An arginine juts from a loop of a fungal L-dopachrome isomerase, just past a helix bearing a lysine and a glutamate. This patch is the site for a designed antibody Fv.

The target sequence is: MPFLELLTNATLSREQSKELALSLSKTASEILRKPEALISVRVQANEVLTFAGTHDPCFQLRITSLGNLKPDNTILFSKAFADFLKIKIGVENDRGYIVFSDPGYKGTTGAELWGSKHE

The starting design is: VH: EVQLVQSGAEVKKPGSSVKVSCKASGGTFRRYTYSWVRQAPGQGLEWMGGINGYNGTANYAQKFQGRVTITADESTSTAYMELSSLRSEDTAVYYCARDDNGEVSLASWGQGTLVTVSS VL: NFMLTQPHSVSESPGKTVTISCTRSSGDIRIASVYWYQQRPGSAPTTVIYRDDKRPSGVPDRFSGSIDSSSNSASLTISGLKTEDEADYYCQSRDLVLDVYVFGGGTKLTVL

Co-folded model of the target and the binder:
Amino acid sequence: MPFLELLTNATLSREQSKELALSLSKTASEILRKPEALISVRVQANEVLTFAGTHDPCFQLRITSLGNLKPDNTILFSKAFADFLKIKIGVENDRGYIVFSDPGYKGTTGAELWGSKHE
Amino acid sequence: EVQLVQSGAEVKKPGSSVKVSCKASGGTFRRYTYSWVRQAPGQGLEWMGGINGYNGTANYAQKFQGRVTITADESTSTAYMELSSLRSEDTAVYYCARDDNGEVSLASWGQGTLVTVSS
Amino acid sequence: NFMLTQPHSVSESPGKTVTISCTRSSGDIRIASVYWYQQRPGSAPTTVIYRDDKRPSGVPDRFSGSIDSSSNSASLTISGLKTEDEADYYCQSRDLVLDVYVFGGGTKLTVL
């Protein structure tokens, strides 16, 4: 069920954004230990974005995943994703936020989540 | 079930080239990455490079950069590895392997192709 | 890149338990998934563990995988050893930045 949403003011062509989305999908599968078949990635490049009061290159990355976002893991995962972005789009790893969300299975009563049914 | 069927054994002279094929059945060829791994007699596994079946992008281990070319033909569901400037140290079994990133059978391996380089 | 270091050989008696280690030289072992392959003489490798601790269909449950962050290592454990388990075993992980596959040097398991 993992999905990733990357927002950046970095300048990317449409083809570069497509390649980044595919590359991020594979990387996320290995980091999160989830099958890539369950992963969705959205890349929004060329956006108006600031960090620390400037428009210098920056990013926001939201990562939603079920059942594997414990604090020790998310510290390690955030470093891995930030290092990936520095290599792929040239944004420094201290000029963005990475937010992890686990919507949880336990908050659903009498309903079946798509991710839980396929995991 | 996935099957990877490789071309037959080859005997080559030093300085020549060899091209090994790997035909995939089962599943959609373009959904996967195909790796080439070799094993010299009595030695361990050594990754040579791989190709993305979706967009044909190849990457290589630095040791083989400049001597290896990995290609794919989606219409025949076949990956190829060509190694040039052969030396006796290139005598090995060459395997192809499919990486579907963890759904079912993370890596399916071909039967291997023995390449013997002798004068 | 990082290296994955395995013992060159291990041996144990049938019915007993053996553990094969795989130590990562730099970077945290938990960053990328760890895979284990079995290779019998004259045969292609086959996957026995994927994503650290998962077994493919057809692999006996006496094969298990684990991660130990304190020693920066992965382990393959085989309980109830059988003579057919005699093989070479390789661990593998990925360098996610360079997009390359890294194999351990391999471990020869002898069942005495």
């Amino acid at each position: 069920m993992p999905f990733l949403e990357l927002l950046t003011n970095a300048t990317l062509s449409r083809e570069q954004s497509k390649e980044l989305a595919l590359s991020l999908s594979k990387t996320a599968s290995e980091i999160l230990r989830k099958p890539e078949a369950l992963i969705s990635v959205r890349v929004q490049a060329n956006e108006v974005l600031t960090f620390a009061g400037t428009h210098d290159p920056c990013f926001q990355l939201r990562i939603t995943s079920l059942g594997n976002l414990k604090p020790d893991n998310t510290i390690l995962f955030s470093k891995a994703f930030a290092d990936f972005l520095k290599i792929k789009i040239g944004v420094e790893n201290d000029r963005g936020y990475i937010v992890f969300s686990d919507p949880g299975y336990k908050g659903t009563t009498g309903a079946e989540l798509w991710g839980s049914k396929h995991e | 079930e996935v099957q990877l069927v490789q071309s037959g054994a080859e005997v080559k002279k030093p300085g020549s080239s060899v091209k090994v094929s790997c035909k995939a059945s089962g599943g959609t060829f373009r959904r996967y990455t195909y790796s080439w791994v070799r094993q010299a007699p009595g030695q361990g596994l050594e990754w040579m490079g791989g190709i993305n079946g979706y967009n044909g992008t190849a990457n290589y281990a630095q040791k083989f950069q400049g001597r290896v070319t990995i290609t794919a033909d989606e219409s025949t569901s076949t990956a190829y590895m060509e190694l040039s400037s052969l030396r006796s140290e290139d005598t090995a079994v060459y395997y192809c392997a499919r990486d579907d990133n963890g759904e079912v059978s993370l890596a399916s391996w071909g039967q291997g192709t023995l390449v013997t380089v002798s004068s | 890149n990082f290296m994955l270091t395995q013992p060159h050989s291990v041996s144990e008696s049938p019915g007993k338990t053996v553990t094969i280690s795989c130590t990562r030289s730099s970077g945290d072992i938990r960053i990328a998934s760890v895979y284990w392959y079995q290779q019998r003489p004259g045969s292609a490798p086959t996957t026995v563990i994927y994503r650290d601790d998962k077994r493919p269909s057809g692999v006996p449950d006496r094969f298990s995988g684990s991660i130990d962050s304190s020693s920066n290592s992965a382990s393959l454990t085989i309980s109830g050893l059988k003579t057919e388990d005699e093989a070479d075993y390789y661990c593998q992980s990925r360098d996610l930045v360079l997009d390359v596959y890294v194999f351990g040097g391999g471990t020869k398991l002898t069942v005495l």

All structures here are predicted, and each swap's effect is computed from them rather than measured. Numbering runs sequentially along each chain. Binder residues are marked VH or VL, and unmarked residues belong to the target.

At the start, the backbone of VL CDR1 hydrogen-bonds to the target's arginine, Arg33, while VL Asp52 pairs with its charge. VL Ser33, VL Tyr35 and VL Arg94 gather around Glu30, and VH touches Leu22, Pro35 and Glu36. Each candidate is made from, and compared with, the working design, meaning the best one so far.

## VL R51Y

VL Arg51, in CDR2, lies against Arg33 and Pro35. What happens when it becomes tyrosine?

Predicted affinity is much higher, and this candidate becomes the working design. The tyrosine keeps both contacts, adds Lys34 and hydrogen-bonds to that residue's backbone. A neutral ring probably suits this positively charged loop better than another positive charge does.

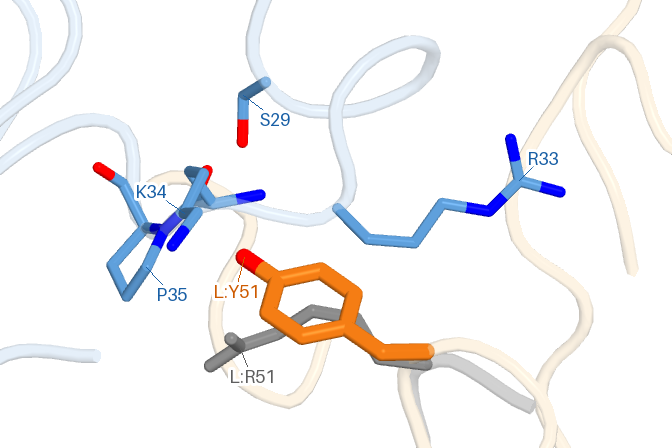
VL R51Y beside Ser29, Arg33, Lys34 and Pro35, with the old side chain gray, the new one orange and target residues blue. In every panel, a dashed line is a polar contact in that particular model; the text follows the consensus of the predictions, so the two can differ.

## VL Y101Q

VL Tyr101, in CDR3, makes no lasting contact with the target. Does glutamine here make a difference?

The candidate is a poorer predicted binder, so tyrosine stays. Glutamine has no steady contact either, but VL Arg94 stops packing against Glu30. The ring may help position neighbors that do reach the target.

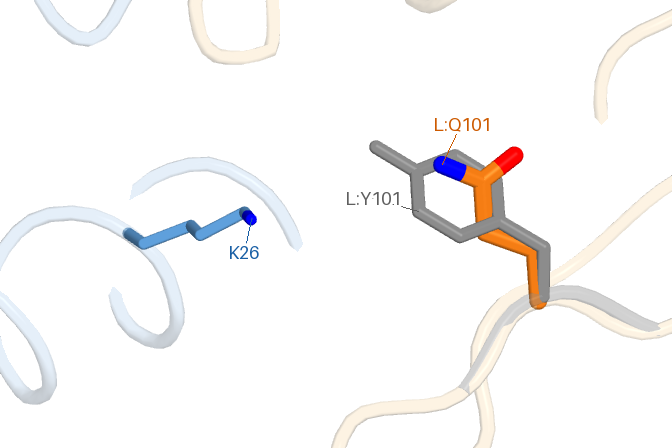
VL Y101Q, shown with the target's Lys26.

## VH T33N

VH Thr33, in CDR1, only grazes Lys26. How does asparagine compare?

Predicted affinity is essentially unchanged, and the swap is not carried forward. Asparagine is just as marginal a neighbor of Lys26, which suggests that neither small polar side chain contributes much.

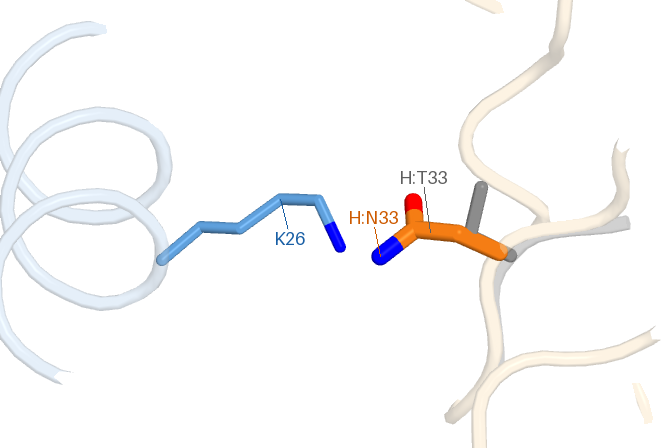
VH T33N near the target's Lys26.

## VL R30L + Y51R

VL Arg30, in CDR1, rests on Leu76 and bonds to Arg33 through its backbone, while VL Tyr51 covers Arg33 through Pro35. What if the first becomes leucine and the second returns to arginine?

The predicted loss is large, and both swaps are dropped. The Fv cannot be placed reliably on the target. Undoing the helpful tyrosine probably contributes, but the pair does not reveal leucine's share.

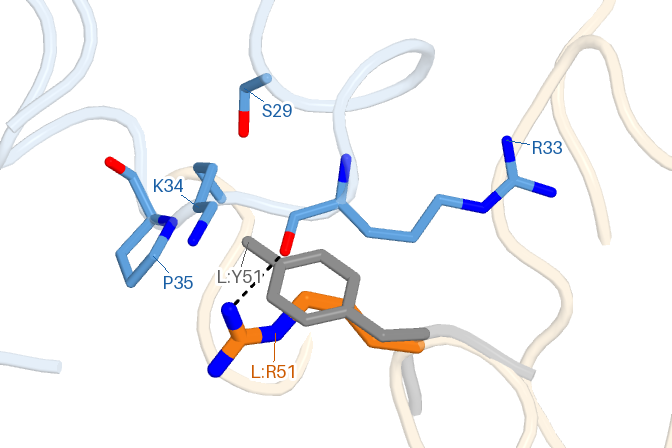
The VL Y51R swap with Ser29, Arg33, Lys34 and Pro35.

## VL R30K

How does lysine, with the same charge, serve in place of VL Arg30 against Leu76 and Arg33?

This candidate is expected to be a much weaker binder, so arginine remains. Lysine keeps both the backbone hydrogen bond and the contact with Leu76, so the contacts do not explain the drop.

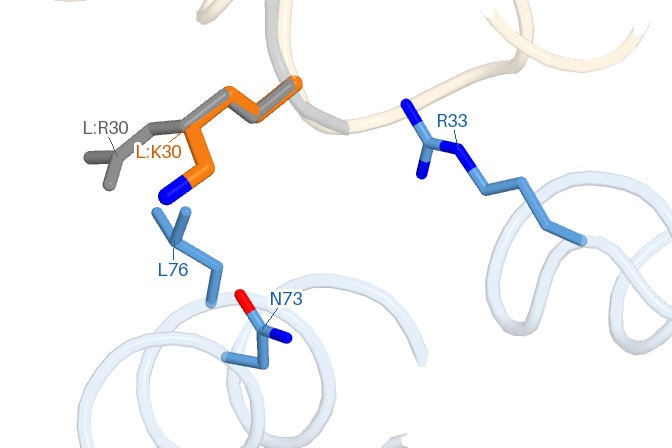
VL R30K among Arg33, Asn73 and Leu76.

## VL Y51V

VL Tyr51 spans Arg33, Lys34 and Pro35 and bonds to the Lys34 backbone. What does valine do there?

Predicted affinity is far lower, and tyrosine is retained. No dependable binding arrangement emerges. Valine is likely too short to cover the loop, and its side chain cannot form a hydrogen bond.

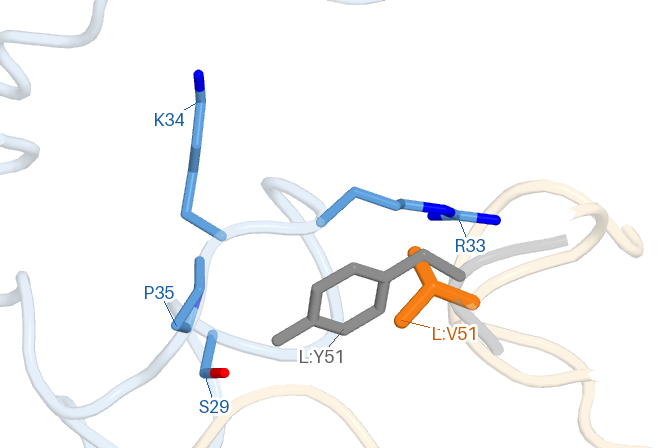
VL Y51V next to Ser29, Arg33, Lys34 and Pro35.

## VL R94E

VL Arg94, in CDR3, forms a salt bridge with Glu30 but also presses against the like-charged Lys26. What follows from reversing its charge?

A large predicted loss follows, leaving the working design as it is. The modelled complex is too uncertain to read. Glutamate could attract Lys26, but repulsion from Glu30 and a shorter reach plausibly outweigh that.

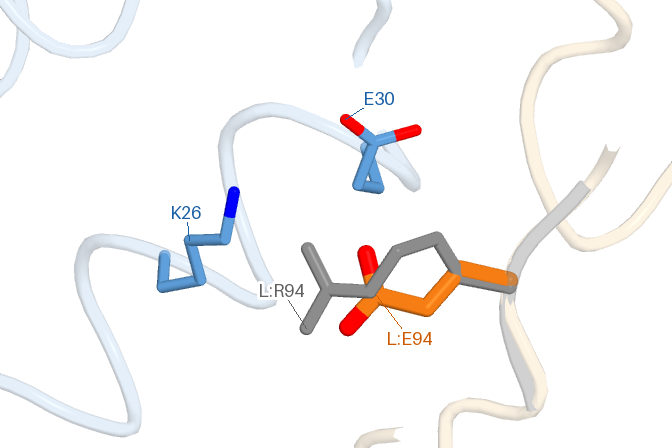
VL R94E with the target's Lys26 and Glu30.

## VL D52W + Y101E

VL Asp52, in CDR2, pairs with Arg33, whereas VL Tyr101 has no steady partner on the target. How do tryptophan and glutamate fare in their respective places?

They make a far poorer predicted binder, and neither is kept. The prediction settles on no trustworthy placement. Losing the salt bridge is a likely cause, although removing VL Tyr101 has already proved costly once.

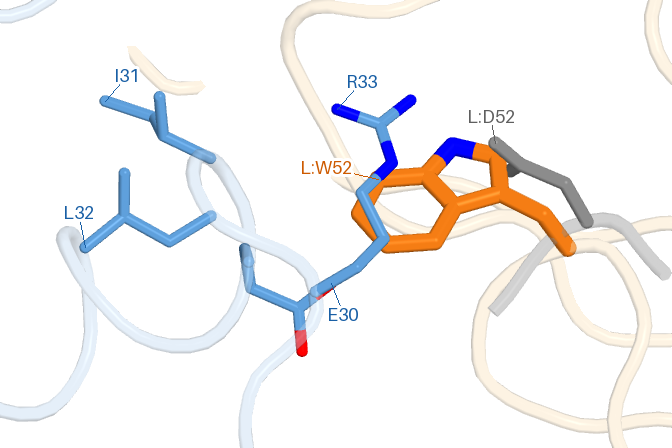
VL D52W laid onto the earlier design's pose, with Glu30, Ile31, Leu32 and Arg33.

## VL D52W

What if tryptophan replaces VL Asp52, the charge partner of Arg33, with nothing else changed?

Predicted affinity is again much lower, so aspartate stays. The complex is again unresolved, and this swap alone is enough for a large loss. Tryptophan removes the negative charge, and its bulk may also crowd the target's loop.

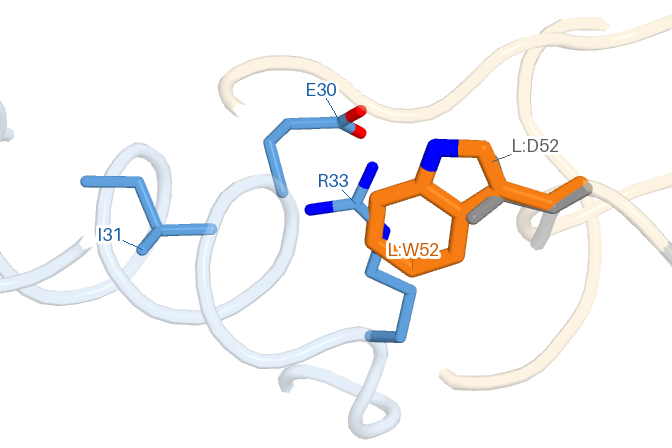
VL D52W overlaid on the earlier design's pose, near Glu30, Ile31 and Arg33.

## VL I31L + R94Y

VL Ile31, in CDR1, sits against Leu76 and Ala80 with its backbone bonded to Arg33, and VL Arg94 meets Lys26 and Glu30. What comes of making them leucine and tyrosine?

The candidate is expected to be a far weaker binder and is set aside. It has no credible position on the target. Leucine's different branching could spoil the nonpolar fit, or tyrosine could suit Glu30 badly, but the two effects cannot be separated.

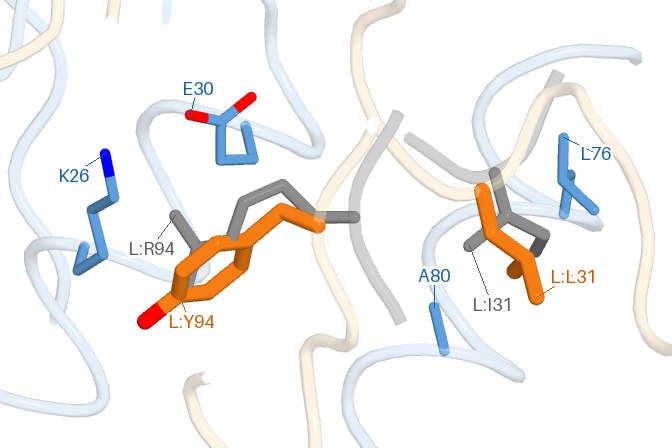
VL I31L + R94Y with Lys26, Glu30, Leu76 and Ala80.

## VL S33N

VL Ser33, in CDR1, hydrogen-bonds to the Glu30 backbone through both its own backbone and its hydroxyl. How does asparagine, another polar residue, perform?

It brings a large predicted loss and is not adopted. The new contacts cannot be read with confidence. With the two backbones so close, there is probably little room for a larger side chain.

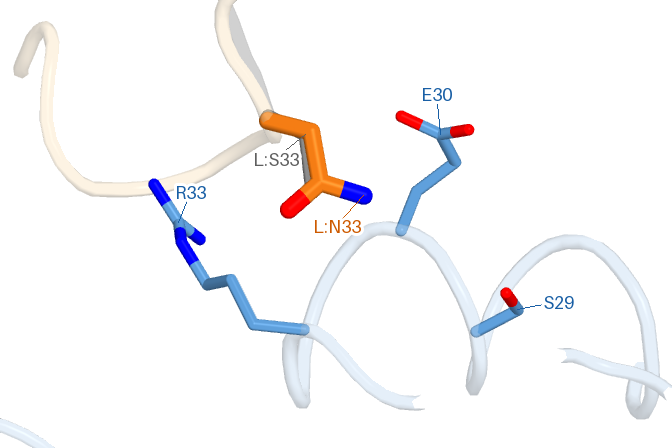
VL S33N beside the target's Ser29, Glu30 and Arg33.

## VL R94H

VL Arg94 lies along Lys26 and Glu30, pairing with the latter. What changes with histidine?

Predicted affinity is much lower, and arginine keeps its place. Histidine touches both residues but forms no salt bridge, and VL Tyr35 no longer packs against Glu30. A new salt bridge between VL Asp99 and Lys26 apparently cannot make up for the looser hold on Glu30.

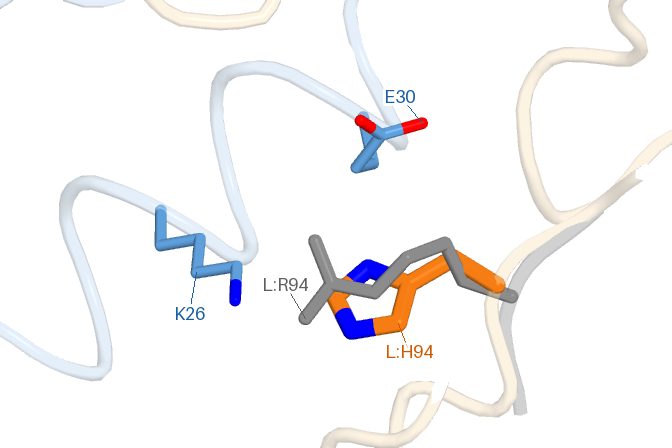
VL R94H alongside Lys26 and Glu30.

## VL S33A

The hydroxyl of VL Ser33 bonds to the Glu30 backbone. What is the effect of removing it with a swap to alanine?

The result is a better predicted binder, which becomes the working design. Alanine keeps the backbone-to-backbone bond with Glu30 and now nestles against Arg33. In this tight space, a methyl group's fit may be worth more than a hydroxyl that must shed water to make its bond.

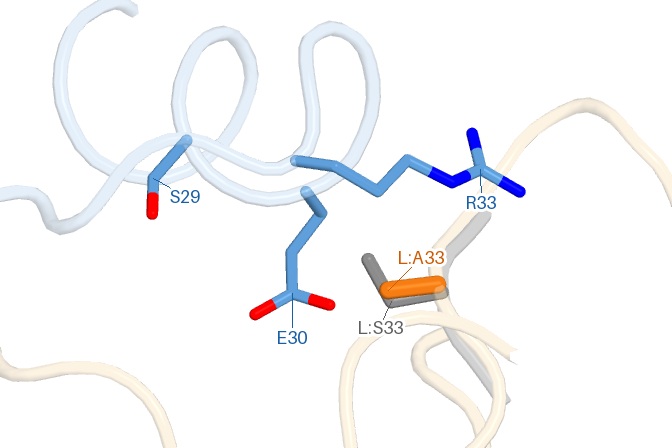
VL S33A with the target's Ser29, Glu30 and Arg33.

## VL Y51M

In this working design, VL Tyr51 rests on Arg33, Lys34 and Pro35. How does a long, flexible methionine compare?

It is expected to be a weaker binder, so tyrosine stays. Methionine reaches the same residues, and VL Asp52 gains packing against Arg33, so the contacts offer no clear explanation. A flat, rigid ring may simply support the loop better.

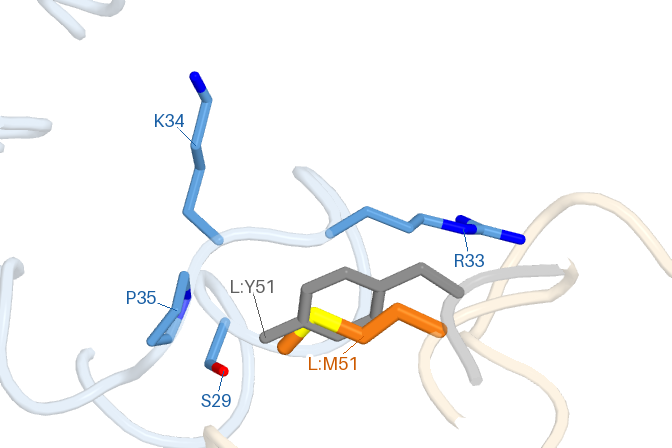
VL Y51M near Ser29, Arg33, Lys34 and Pro35.

## VL A33E

VL Ala33 bonds to the Glu30 backbone and touches the positively charged Arg33. What does a negatively charged glutamate bring?

The predicted loss is large, and alanine is kept. No reliable complex forms in the prediction. As with asparagine, size is the likely problem, and the nearby Glu30 may also repel the added charge.

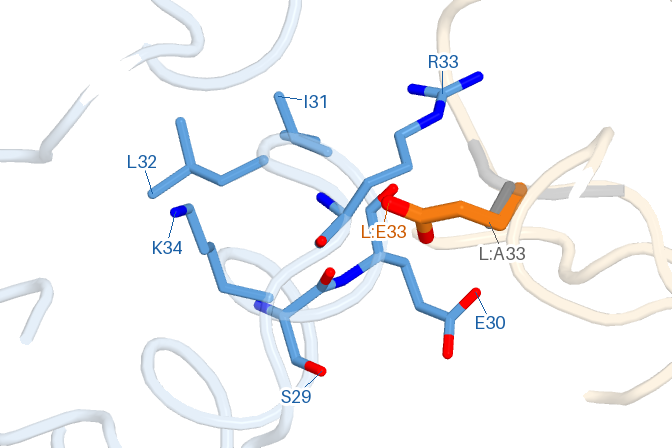
VL A33E laid onto the earlier design's pose, with the target's Ser29 through Lys34.

## VL D52S

VL Asp52 holds its salt bridge with Arg33. What happens with a small, neutral serine?

This is a much poorer predicted binder, and the swap is discarded. Serine only brushes Arg33, VL Ala33 loses its backbone bond to Glu30, and VL Tyr51 leaves Pro35, although VL Arg94 gains contact with Lys26. Since serine adds no bulk, the missing charge is the likeliest cause shared with tryptophan.

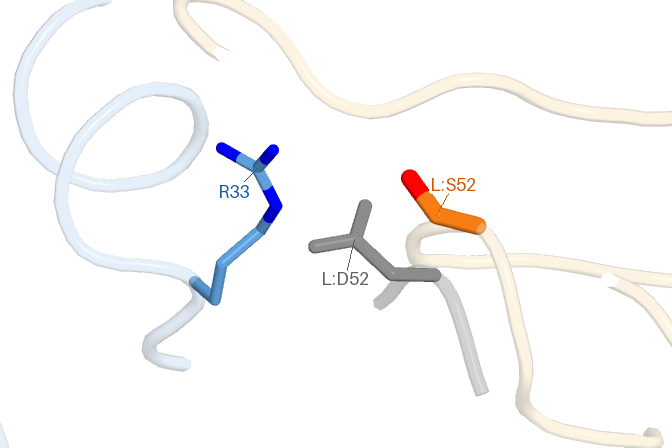
VL D52S beside the target's Arg33.

## VH Y54E + N55L

In VH CDR2, VH Tyr54 by now has no steady target contact, and VH Asn55 hydrogen-bonds to Glu19. What if they become glutamate and leucine?

Predicted affinity is higher, and both swaps enter the working design. Leucine lies across Lys18, Glu19 and Leu22, while glutamate just skims Leu22. Elsewhere, VL Arg94 gains packing against Lys26 and loses its salt bridge with Glu30. Leucine's broader nonpolar contact is a plausible source of the gain, but neither swap is tested alone.

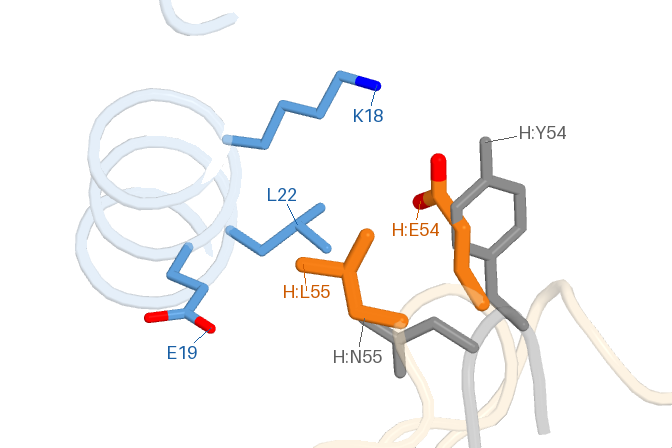
VH Y54E + N55L with Lys18, Glu19 and Leu22.

## What does this target want from a binder?

The best design overall combines VL S33A + R51Y with VH Y54E + N55L. It is expected to be a much stronger binder than the start, and its interface is modelled with confidence.

Its sequence is: VH: EVQLVQSGAEVKKPGSSVKVSCKASGGTFRRYTYSWVRQAPGQGLEWMGGINGELGTANYAQKFQGRVTITADESTSTAYMELSSLRSEDTAVYYCARDDNGEVSLASWGQGTLVTVSS VL: NFMLTQPHSVSESPGKTVTISCTRSSGDIRIAAVYWYQQRPGSAPTTVIYYDDKRPSGVPDRFSGSIDSSSNSASLTISGLKTEDEADYYCQSRDLVLDVYVFGGGTKLTVL

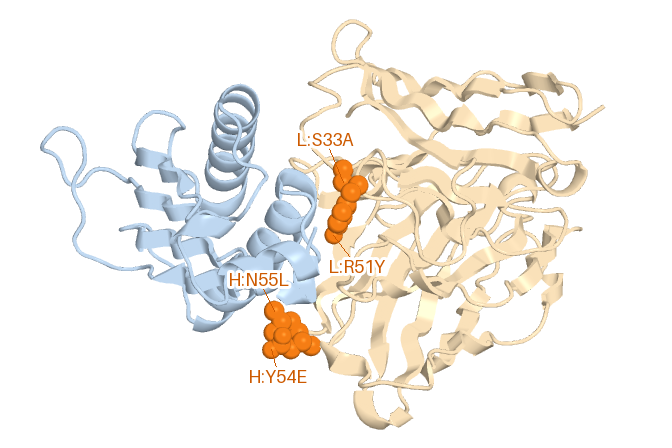
The whole final complex, with the target pale blue, the binder pale orange and side chains that differ from the start as orange spheres.

The predictions favor an interface built around the target's Arg33 and Glu30. Arg33 takes backbone hydrogen bonds from VL positions 30 to 32 and a salt bridge from VL Asp52. Its loop is best covered by tyrosine at VL 51, with methionine poorer and valine or arginine far poorer. VL 33 needs a very small side chain, preferably alanine.

At Glu30, VL Tyr35 supplies a hydrogen bond, and arginine is favored at VL 94. The best design lacks that arginine's salt bridge, so its length and packing may matter alongside its charge. Arginine is also preferred at VL 30 and tyrosine at VL 101, for reasons their direct contacts do not show.

Around this center, nonpolar side chains meet the target's helices: VL Ile31 on Leu76 and Ala80, VL Leu96 on Thr27 and Ile31, VL Val97 on Ile87, and VH Leu55, introduced with VH Glu54, on Leu22. VH CDR3 adds contacts from Pro35 to Ala37 and pairs VH Asp99 with Lys26.

The predictions argue against enlarging VL 33, removing the negative charge at VL 52, giving up the ring at VL 51, or replacing the arginines at VL 30 and VL 94, even with residues that touch the same parts of the target.